# Substitutions in a minibinder against a Microbulbifer isomerase

The starting design was a 69-residue minibinder that sat with its first helix and third strand against 5-carboxymethyl-2-hydroxymuconate isomerase from Microbulbifer. Every structure here, and every gain, loss or tie in binding, was computed rather than measured.

Target sequence: MPSCKIFIEASKLVPDSVPAIFNEIIIEGLEAKGEHAITAVIESNYVKPSGCYIEITYCKKPALTHEILQKLAIRLDETARKVFQIEDPVRVRIFLFDEDFTSGTN

Starting binder: HESPVEYARRVVDELFDGRYDVRVRRNSPGDGGGSNSFTVTLLERDENGNEVEVETFRMRIVLPRAADQ

This is the structural model for those sequences.
Amino acid sequence: MPSCKIFIEASKLVPDSVPAIFNEIIIEGLEAKGEHAITAVIESNYVKPSGCYIEITYCKKPALTHEILQKLAIRLDETARKVFQIEDPVRVRIFLFDEDFTSGTN
Amino acid sequence: HESPVEYARRVVDELFDGRYDVRVRRNSPGDGGGSNSFTVTLLERDENGNEVEVETFRMRIVLPRAADQ
């Protein structure tokens, strides 16, 4: 199940459509159609330098090549800059985990 | 049927891997937060088993269609 955390400084306006916009982007970009995906926009006081940071987690899949993930990261950065009116590049980090890893870490 | 608050709590559990106990409150729509804004408090237990607040933040999420009703 994909998850998207969008950390945004409290001074930024967050339109009501934002969680849905990003939720659709991550489902499409991770080739996760038909899965439940979680997108959360979280206020943070410690987001530098742009005032926004995006973190994605999902399971490792052969289809998720570097090229695919790079396209997704670029799309997320561009979208975030547009909807939050940010001039600086928005940092996007995508973490892929092995399915067996989550069962062993607790 | 899962309420908006119950869903939001489950979202936080997924985002933080169930690491925290979670307290969630739905914010008022009239405060600029919209209908899917929540105040979240993350809790953990210290060495003595006492509940300690780790962080409080506001969060917006996509609500399932059924929970929106």
């Amino acid at each position: 199940m994909p998850s998207c955390k969008i950390f945004i400084e409290a001074s930024k306006l967050v339109p009501d459509s934002v969680p849905a916009i990003f939720n659709e982007i991550i489902i499409e970009g991770l080739e996760a159609k038909g899965e439940h995906a979680i997108t959360a926009v979280i206020e943070s006081n410690y987001v530098k330098p742009s005032g926004c940071y995006i973190e994605i987690t999902y399971c490792k899949k052969p289809a998720l090549t570097h090229e695919i993930l790079q396209k997704l990261a670029i799309r997320l950065d561009e979208t975030a800059r547009k909807v939050f009116q940010i001039e600086d590049p928005v940092r996007v980090r995508i973490f892929l985990f092995d399915e067996d890893f989550t069962s062993g870490t607790n | 049927h899962e309420s908006p608050v119950e869903y939001a709590r489950r979202v936080v559990d997924e985002l933080f891997d169930g690491r925290y106990d979670v307290r969630v409150r739905r914010n008022s729509p009239g405060d600029g937060g919209g209908s899917n804004s929540f105040t979240v408090t993350l809790l953990e237990r210290d060495e003595n088993g006492n509940e300690v607040e780790v962080e409080t933040f506001r969060m917006r999420i996509v609500l399932p269609r059924a929970a929106d009703q």

On the binder's helix, Val11, Glu14 and Leu15 gathered around target Ile38. Glu14 also touched target Met1, and Leu15 lay against target Lys5, hydrogen-bonding to it through its own backbone.

The binder's strand paired with a target strand through backbone hydrogen bonds, from Arg58 to target Glu43 and from Arg60 to target Val41. Alongside, binder Phe57 met target Ile42, binder Met59 and Ile61 met target Ala40, and binder Val62 reached target Pro19 and Ala20.

Each step modified the reference, meaning the best design up to that point.

## 1. Phenylalanine 16 to tryptophan

Here, changing phenylalanine 16 to tryptophan raised predicted binding. Phe16, on the binder's helix, had made no lasting contact, whereas Trp16 rested against target Lys5 and Ile42. The larger indole ring probably spanned a gap to the isoleucine and the lysine's hydrocarbon stem. This variant became the reference.

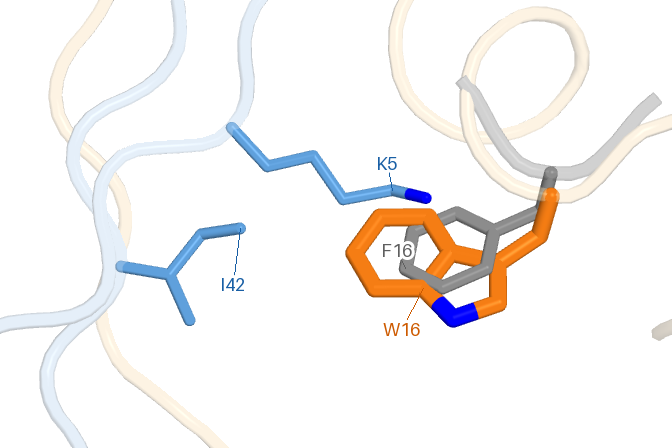
Phenylalanine 16 to tryptophan, with the old side chain gray, the new one orange, and target Lys5 and Ile42 blue. The close-ups each come from a single predicted structure, whose polar contacts are dashed; the text follows the consensus of the predictions, so the two can differ.

## 2. Asparagine 36 to serine

The asparagine 36 to serine variant was expected to bind less tightly than the reference. Neither residue held a steady contact from this binder loop. Neighboring Ser35 gained contacts with target Asp16 and Pro19, but binder Glu14 and Arg60 lost their packing against target Ile38 and Val14, respectively. The cost may therefore have been indirect, and Asn36 stayed.

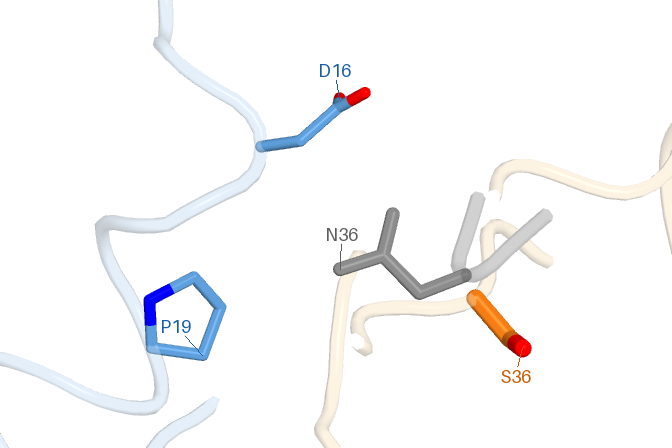
Asparagine 36 to serine, with target Asp16 and Pro19.

## 3. Positions 14, 30 and 62

Applied together, glutamate 14 to tyrosine, glycine 30 to alanine and valine 62 to leucine favored binding in the model. Tyr14 kept the contacts with target Met1 and Ile38, added target Ser3, and hydrogen-bonded to the Met1 backbone. Binder loop position 30 still had no steady partner. Leu62 held target Ala20 but not Pro19, and binder Leu15 lost target Ile38.

The broad tyrosine ring offered a plausible explanation, although no substitution was isolated. All three entered the reference.

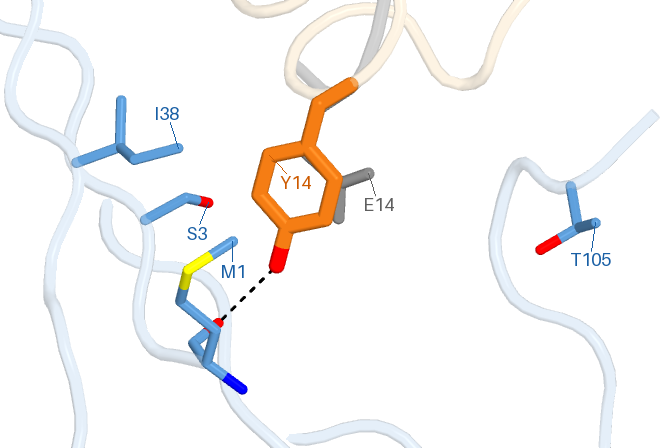
Glutamate 14 to tyrosine, with target Met1, Ser3, Ile38 and Thr105.

## 4. Valine 11 to tryptophan

In the prediction, the valine 11 to tryptophan variant seemed to bind far less strongly than the reference. Val11 had sat against target Ile38, and with tryptophan there the binder could no longer be placed reliably. The space between helix and target was probably too tight for so large a ring. The substitution was dropped.

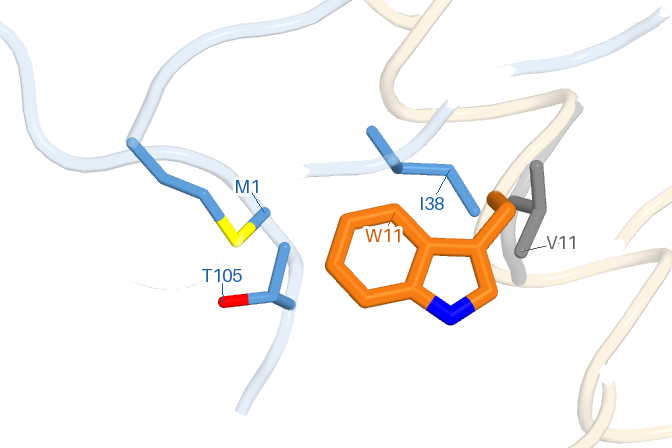
Valine 11 to tryptophan, with target Met1, Ile38 and Thr105.

## 5. Arginine 60 to isoleucine

As for arginine 60 to isoleucine, predicted binding was much like that of the reference. The binder's strand gave up a salt bridge to target Asp16 and a hydrogen bond to the backbone of target Val14. Ile60 still touched Val14, added target Pro19 and preserved the backbone pairing with target Val41. Nonpolar contact may have offset the lost polar bonds. Arg60 was retained.

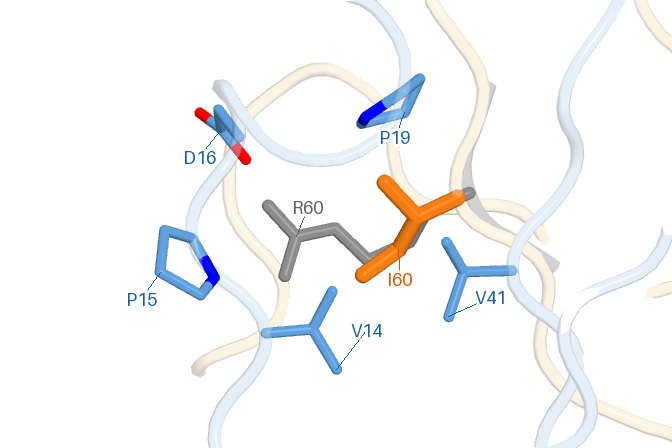
Arginine 60 to isoleucine, with target Val14, Asp16, Pro19 and Val41.

## 6. Tyrosine 14 to phenylalanine

Here, changing tyrosine 14 to phenylalanine kept computed binding about steady. Removing the hydroxyl removed the hydrogen bond to target Met1, yet the ring still lay against target Met1, Ser3 and Ile38. This suggested that the ring mattered more than the bond. The reference kept Tyr14.

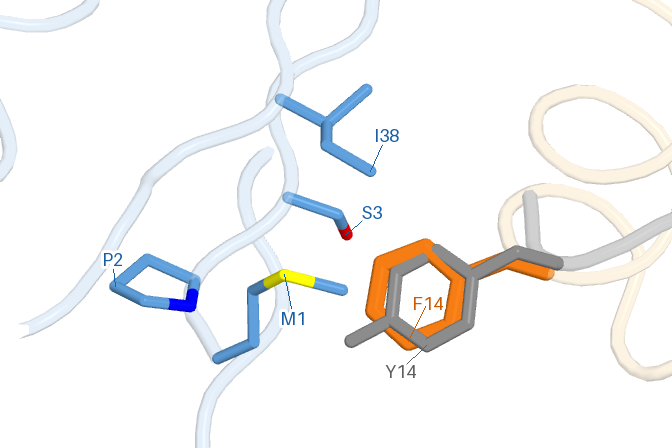
Tyrosine 14 to phenylalanine, with target Met1, Pro2, Ser3 and Ile38.

## 7. Positions 11, 60 and 62

The variant combining valine 11 to tyrosine, arginine 60 to valine and leucine 62 to arginine was expected to bind far less tightly than the reference. The old residues had engaged target Ile38, Asp16 and Ala20, among others, but no trustworthy arrangement emerged for their replacements. A bulky ring at position 11 echoed step 4, though the other substitutions could have contributed. None was kept.

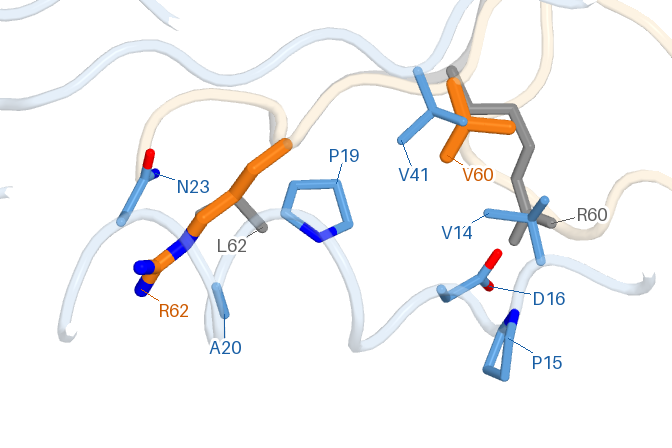
Arginine 60 to valine and leucine 62 to arginine, with target Val14, Asp16, Pro19, Ala20, Asn23 and Val41.

## 8. Aspartate 68 to valine

Applied to the reference, aspartate 68 to valine was about neutral for predicted binding. Neither side chain engaged the target from the binder's tail, which probably explained why losing a charge mattered so little. Asp68 remained.

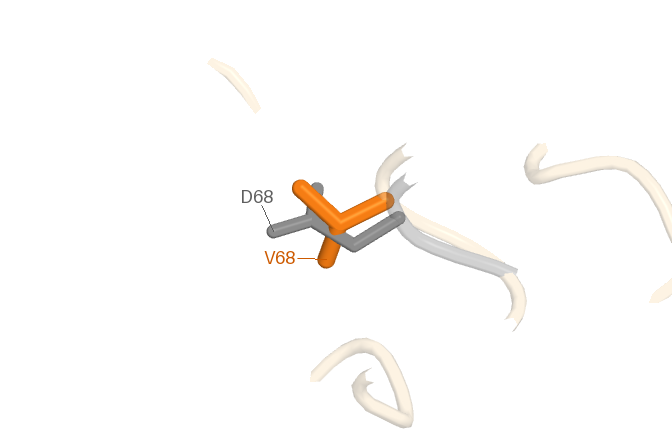
Aspartate 68 to valine, with no target residue near enough to draw.

## 9. Aspartate 17 to proline

In the model, the aspartate 17 to proline variant appeared to bind less strongly than the reference. Asp17, in the loop after the binder's helix, had lacked a steady partner, while Pro17 touched target Gly104 and Asn106. Those added contacts did not explain the decline. Proline restricts the backbone and may have strained the helix exit. It was not adopted.

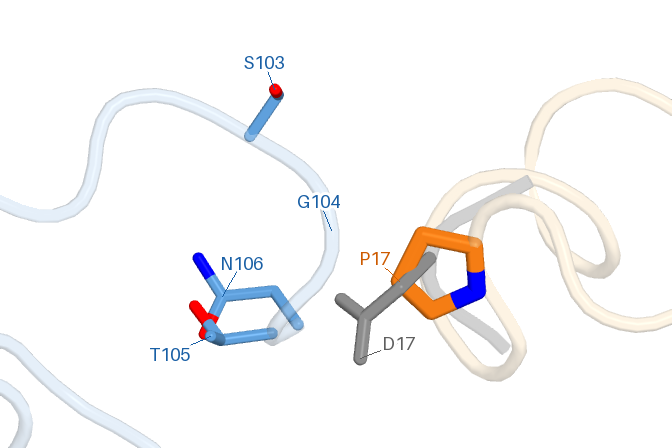
Aspartate 17 to proline, with target Ser103, Gly104, Thr105 and Asn106.

## 10. Leucine 62 to phenylalanine

With leucine 62 changed to phenylalanine, the binder was predicted to hold the target more loosely. Leu62 had touched target Ala20, and Phe62 reached target Pro19 as well, so the contacts alone gave no reason for the loss. A rigid ring perhaps fitted this target helix less comfortably than an aliphatic chain. Leu62 stayed.

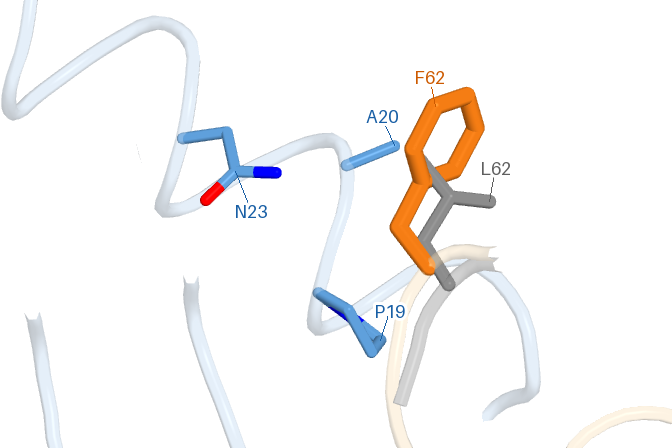
Leucine 62 to phenylalanine, with target Pro19, Ala20 and Asn23.

## 11. Positions 11, 17 and 57

Here, valine 11 to glutamate, aspartate 17 to threonine and phenylalanine 57 to proline together lowered predicted binding sharply. Val11 and Phe57 had covered target Ile38 and Ile42, while Asp17 had no steady contact. The variant had no dependable binding mode. A charge beside Ile38 or a proline disrupting the binder's strand could have been responsible, but the effects were inseparable. All three were discarded.

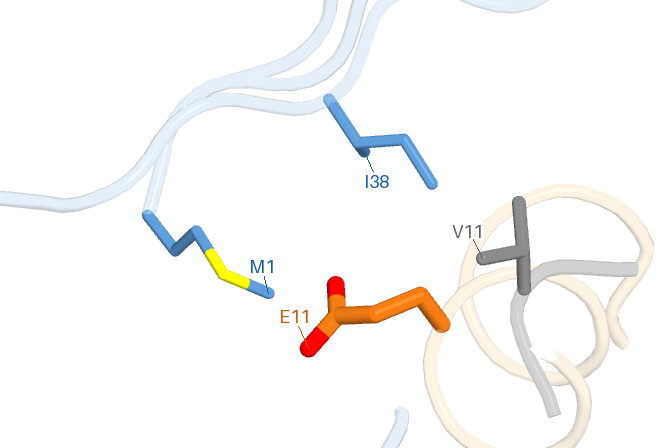
Valine 11 to glutamate, with target Met1 and Ile38.

## 12. Positions 14, 16 and 58

The variant carrying tyrosine 14 to phenylalanine, tryptophan 16 to glutamine and arginine 58 to leucine was expected to bind much less tightly than the reference. Its placement was too uncertain to assign contacts. Since Phe14 alone had been tolerated, suspicion fell on losing the indole against target Lys5 and Ile42, the arginine beside target Glu43, or both. The reference was unchanged.

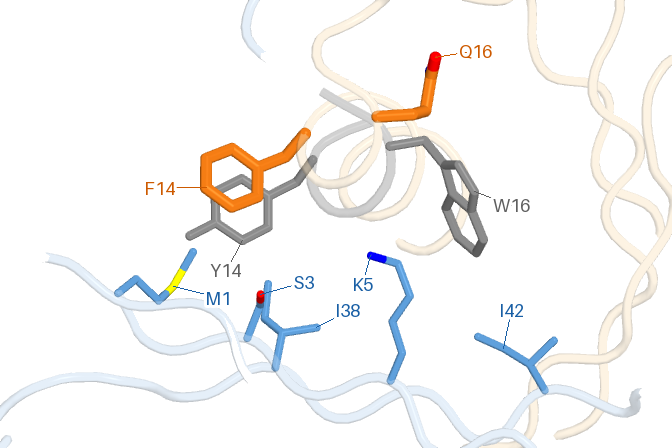
Tyrosine 14 to phenylalanine and tryptophan 16 to glutamine, overlaid on the reference pose, with target Met1, Ser3, Lys5, Ile38 and Ile42.

## 13. Phenylalanine 57 to tryptophan

Applied to the reference, phenylalanine 57 to tryptophan disfavored modelled binding. Both rings met target Ile42 from the binder's strand, leaving the difference unexplained by contacts. Unlike the same exchange at position 16, the extra bulk found no new partner. Phe57 was retained.

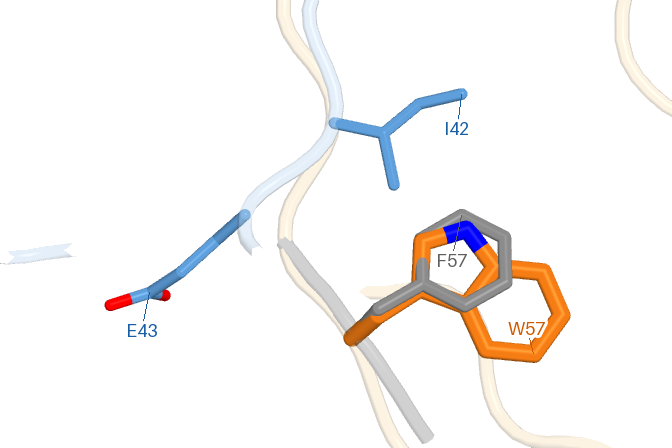
Phenylalanine 57 to tryptophan, with target Ile42 and Glu43.

## 14. Positions 14, 58 and 62

With tyrosine 14 to phenylalanine, arginine 58 to leucine and leucine 62 to asparagine, the modelled variant seemed to bind less strongly than the reference. Phe14 again lacked the hydrogen bond to target Met1. Leu58 kept its backbone bond to target Glu43 but no longer leaned against that residue, and Asn62 set a polar amide against nonpolar target Pro19 and Ala20. Either of the latter two substitutions could have been costly, and the set was dropped.

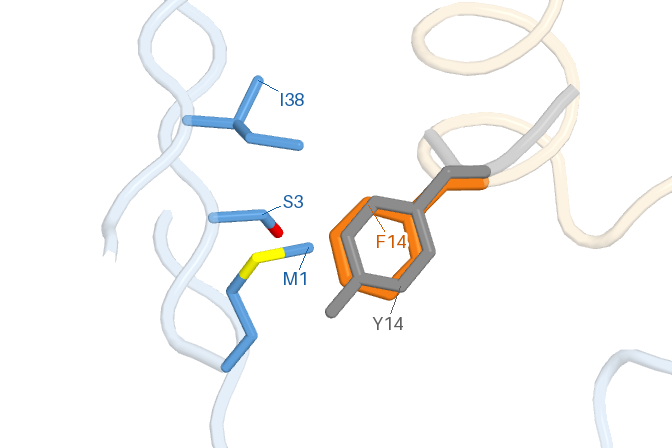
Tyrosine 14 to phenylalanine, with target Met1, Ser3 and Ile38.

## 15. Isoleucine 61 to leucine

As for isoleucine 61 to leucine, computed binding roughly matched the reference. Both isomers touched target Ala40 from the binder's strand. Binder Leu15 regained target Ile38 and binder Leu62 added target Pro19 and Asn23, while binder Trp16 lost target Lys5. These shifts apparently balanced, and Ile61 stayed.

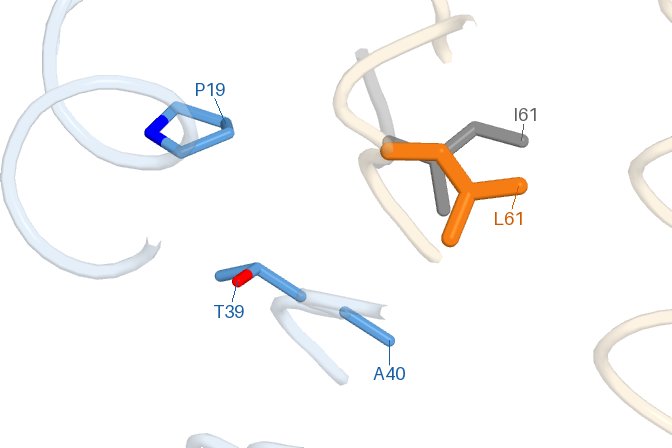
Isoleucine 61 to leucine, with target Pro19, Thr39 and Ala40.

## 16. Valine 11 to alanine

Here, changing valine 11 to alanine raised predicted binding. Ala11 still touched target Ile38, binder Leu15 returned to that residue, and binder Tyr7 now lay against target His36 and hydrogen-bonded to it. The smaller side chain probably let the helix settle closer, consistent with the large losses in every variant carrying something bigger than valine there. Ala11 was kept.

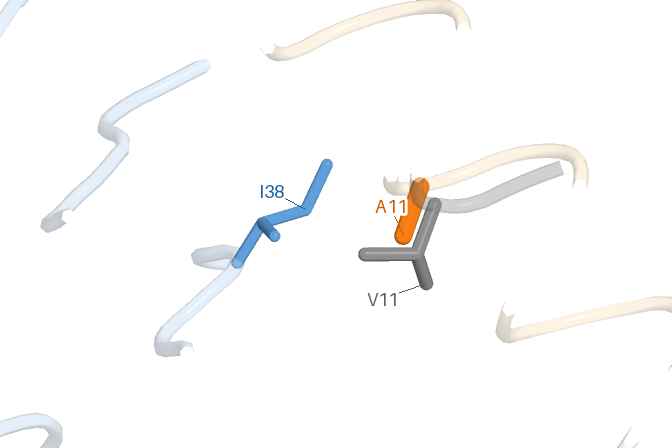
Valine 11 to alanine, with target Ile38.

## The resulting design

Step 16 gave the best design overall, with a confidently modelled interface and far better predicted binding than the start. It carried the new residues Ala11, Tyr14, Trp16, Ala30 and Leu62.

Final binder: HESPVEYARRAVDYLWDGRYDVRVRRNSPADGGGSNSFTVTLLERDENGNEVEVETFRMRILLPRAADQ

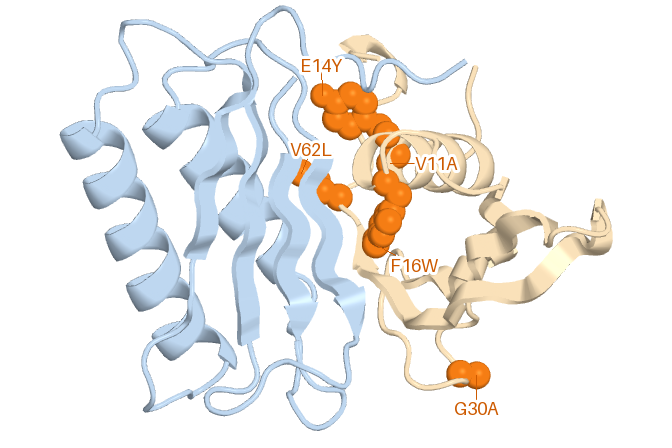
The final complex, with the target pale blue, the binder pale orange and the side chains that differ from the start as orange spheres.

## What this target wants from a binder

The predictions favored a helix covering target Met1, Lys5, Ile38 and Ile42. On the binder, that meant a small side chain at 11, tyrosine or phenylalanine at 14, and tryptophan at 16, supported by Tyr7 and Leu15.

They also favored keeping the binder's strand paired with the backbone of target Thr39, Val41 and Glu43. Phenylalanine suited binder position 57, either isoleucine or leucine suited 61, and leucine suited 62. Position 60 accepted arginine or isoleucine. Binder Arg58 ended in a salt bridge with target Glu43, though its value was never tested alone.

The predictions argued against bulk at binder position 11, tryptophan at 57, phenylalanine at 62, proline at 17 and serine at 36. Charge at 11, glutamine at 16, proline at 57 and polar residues at 62 were suspect only from combined substitutions. Added contacts alone did not guarantee better predicted binding.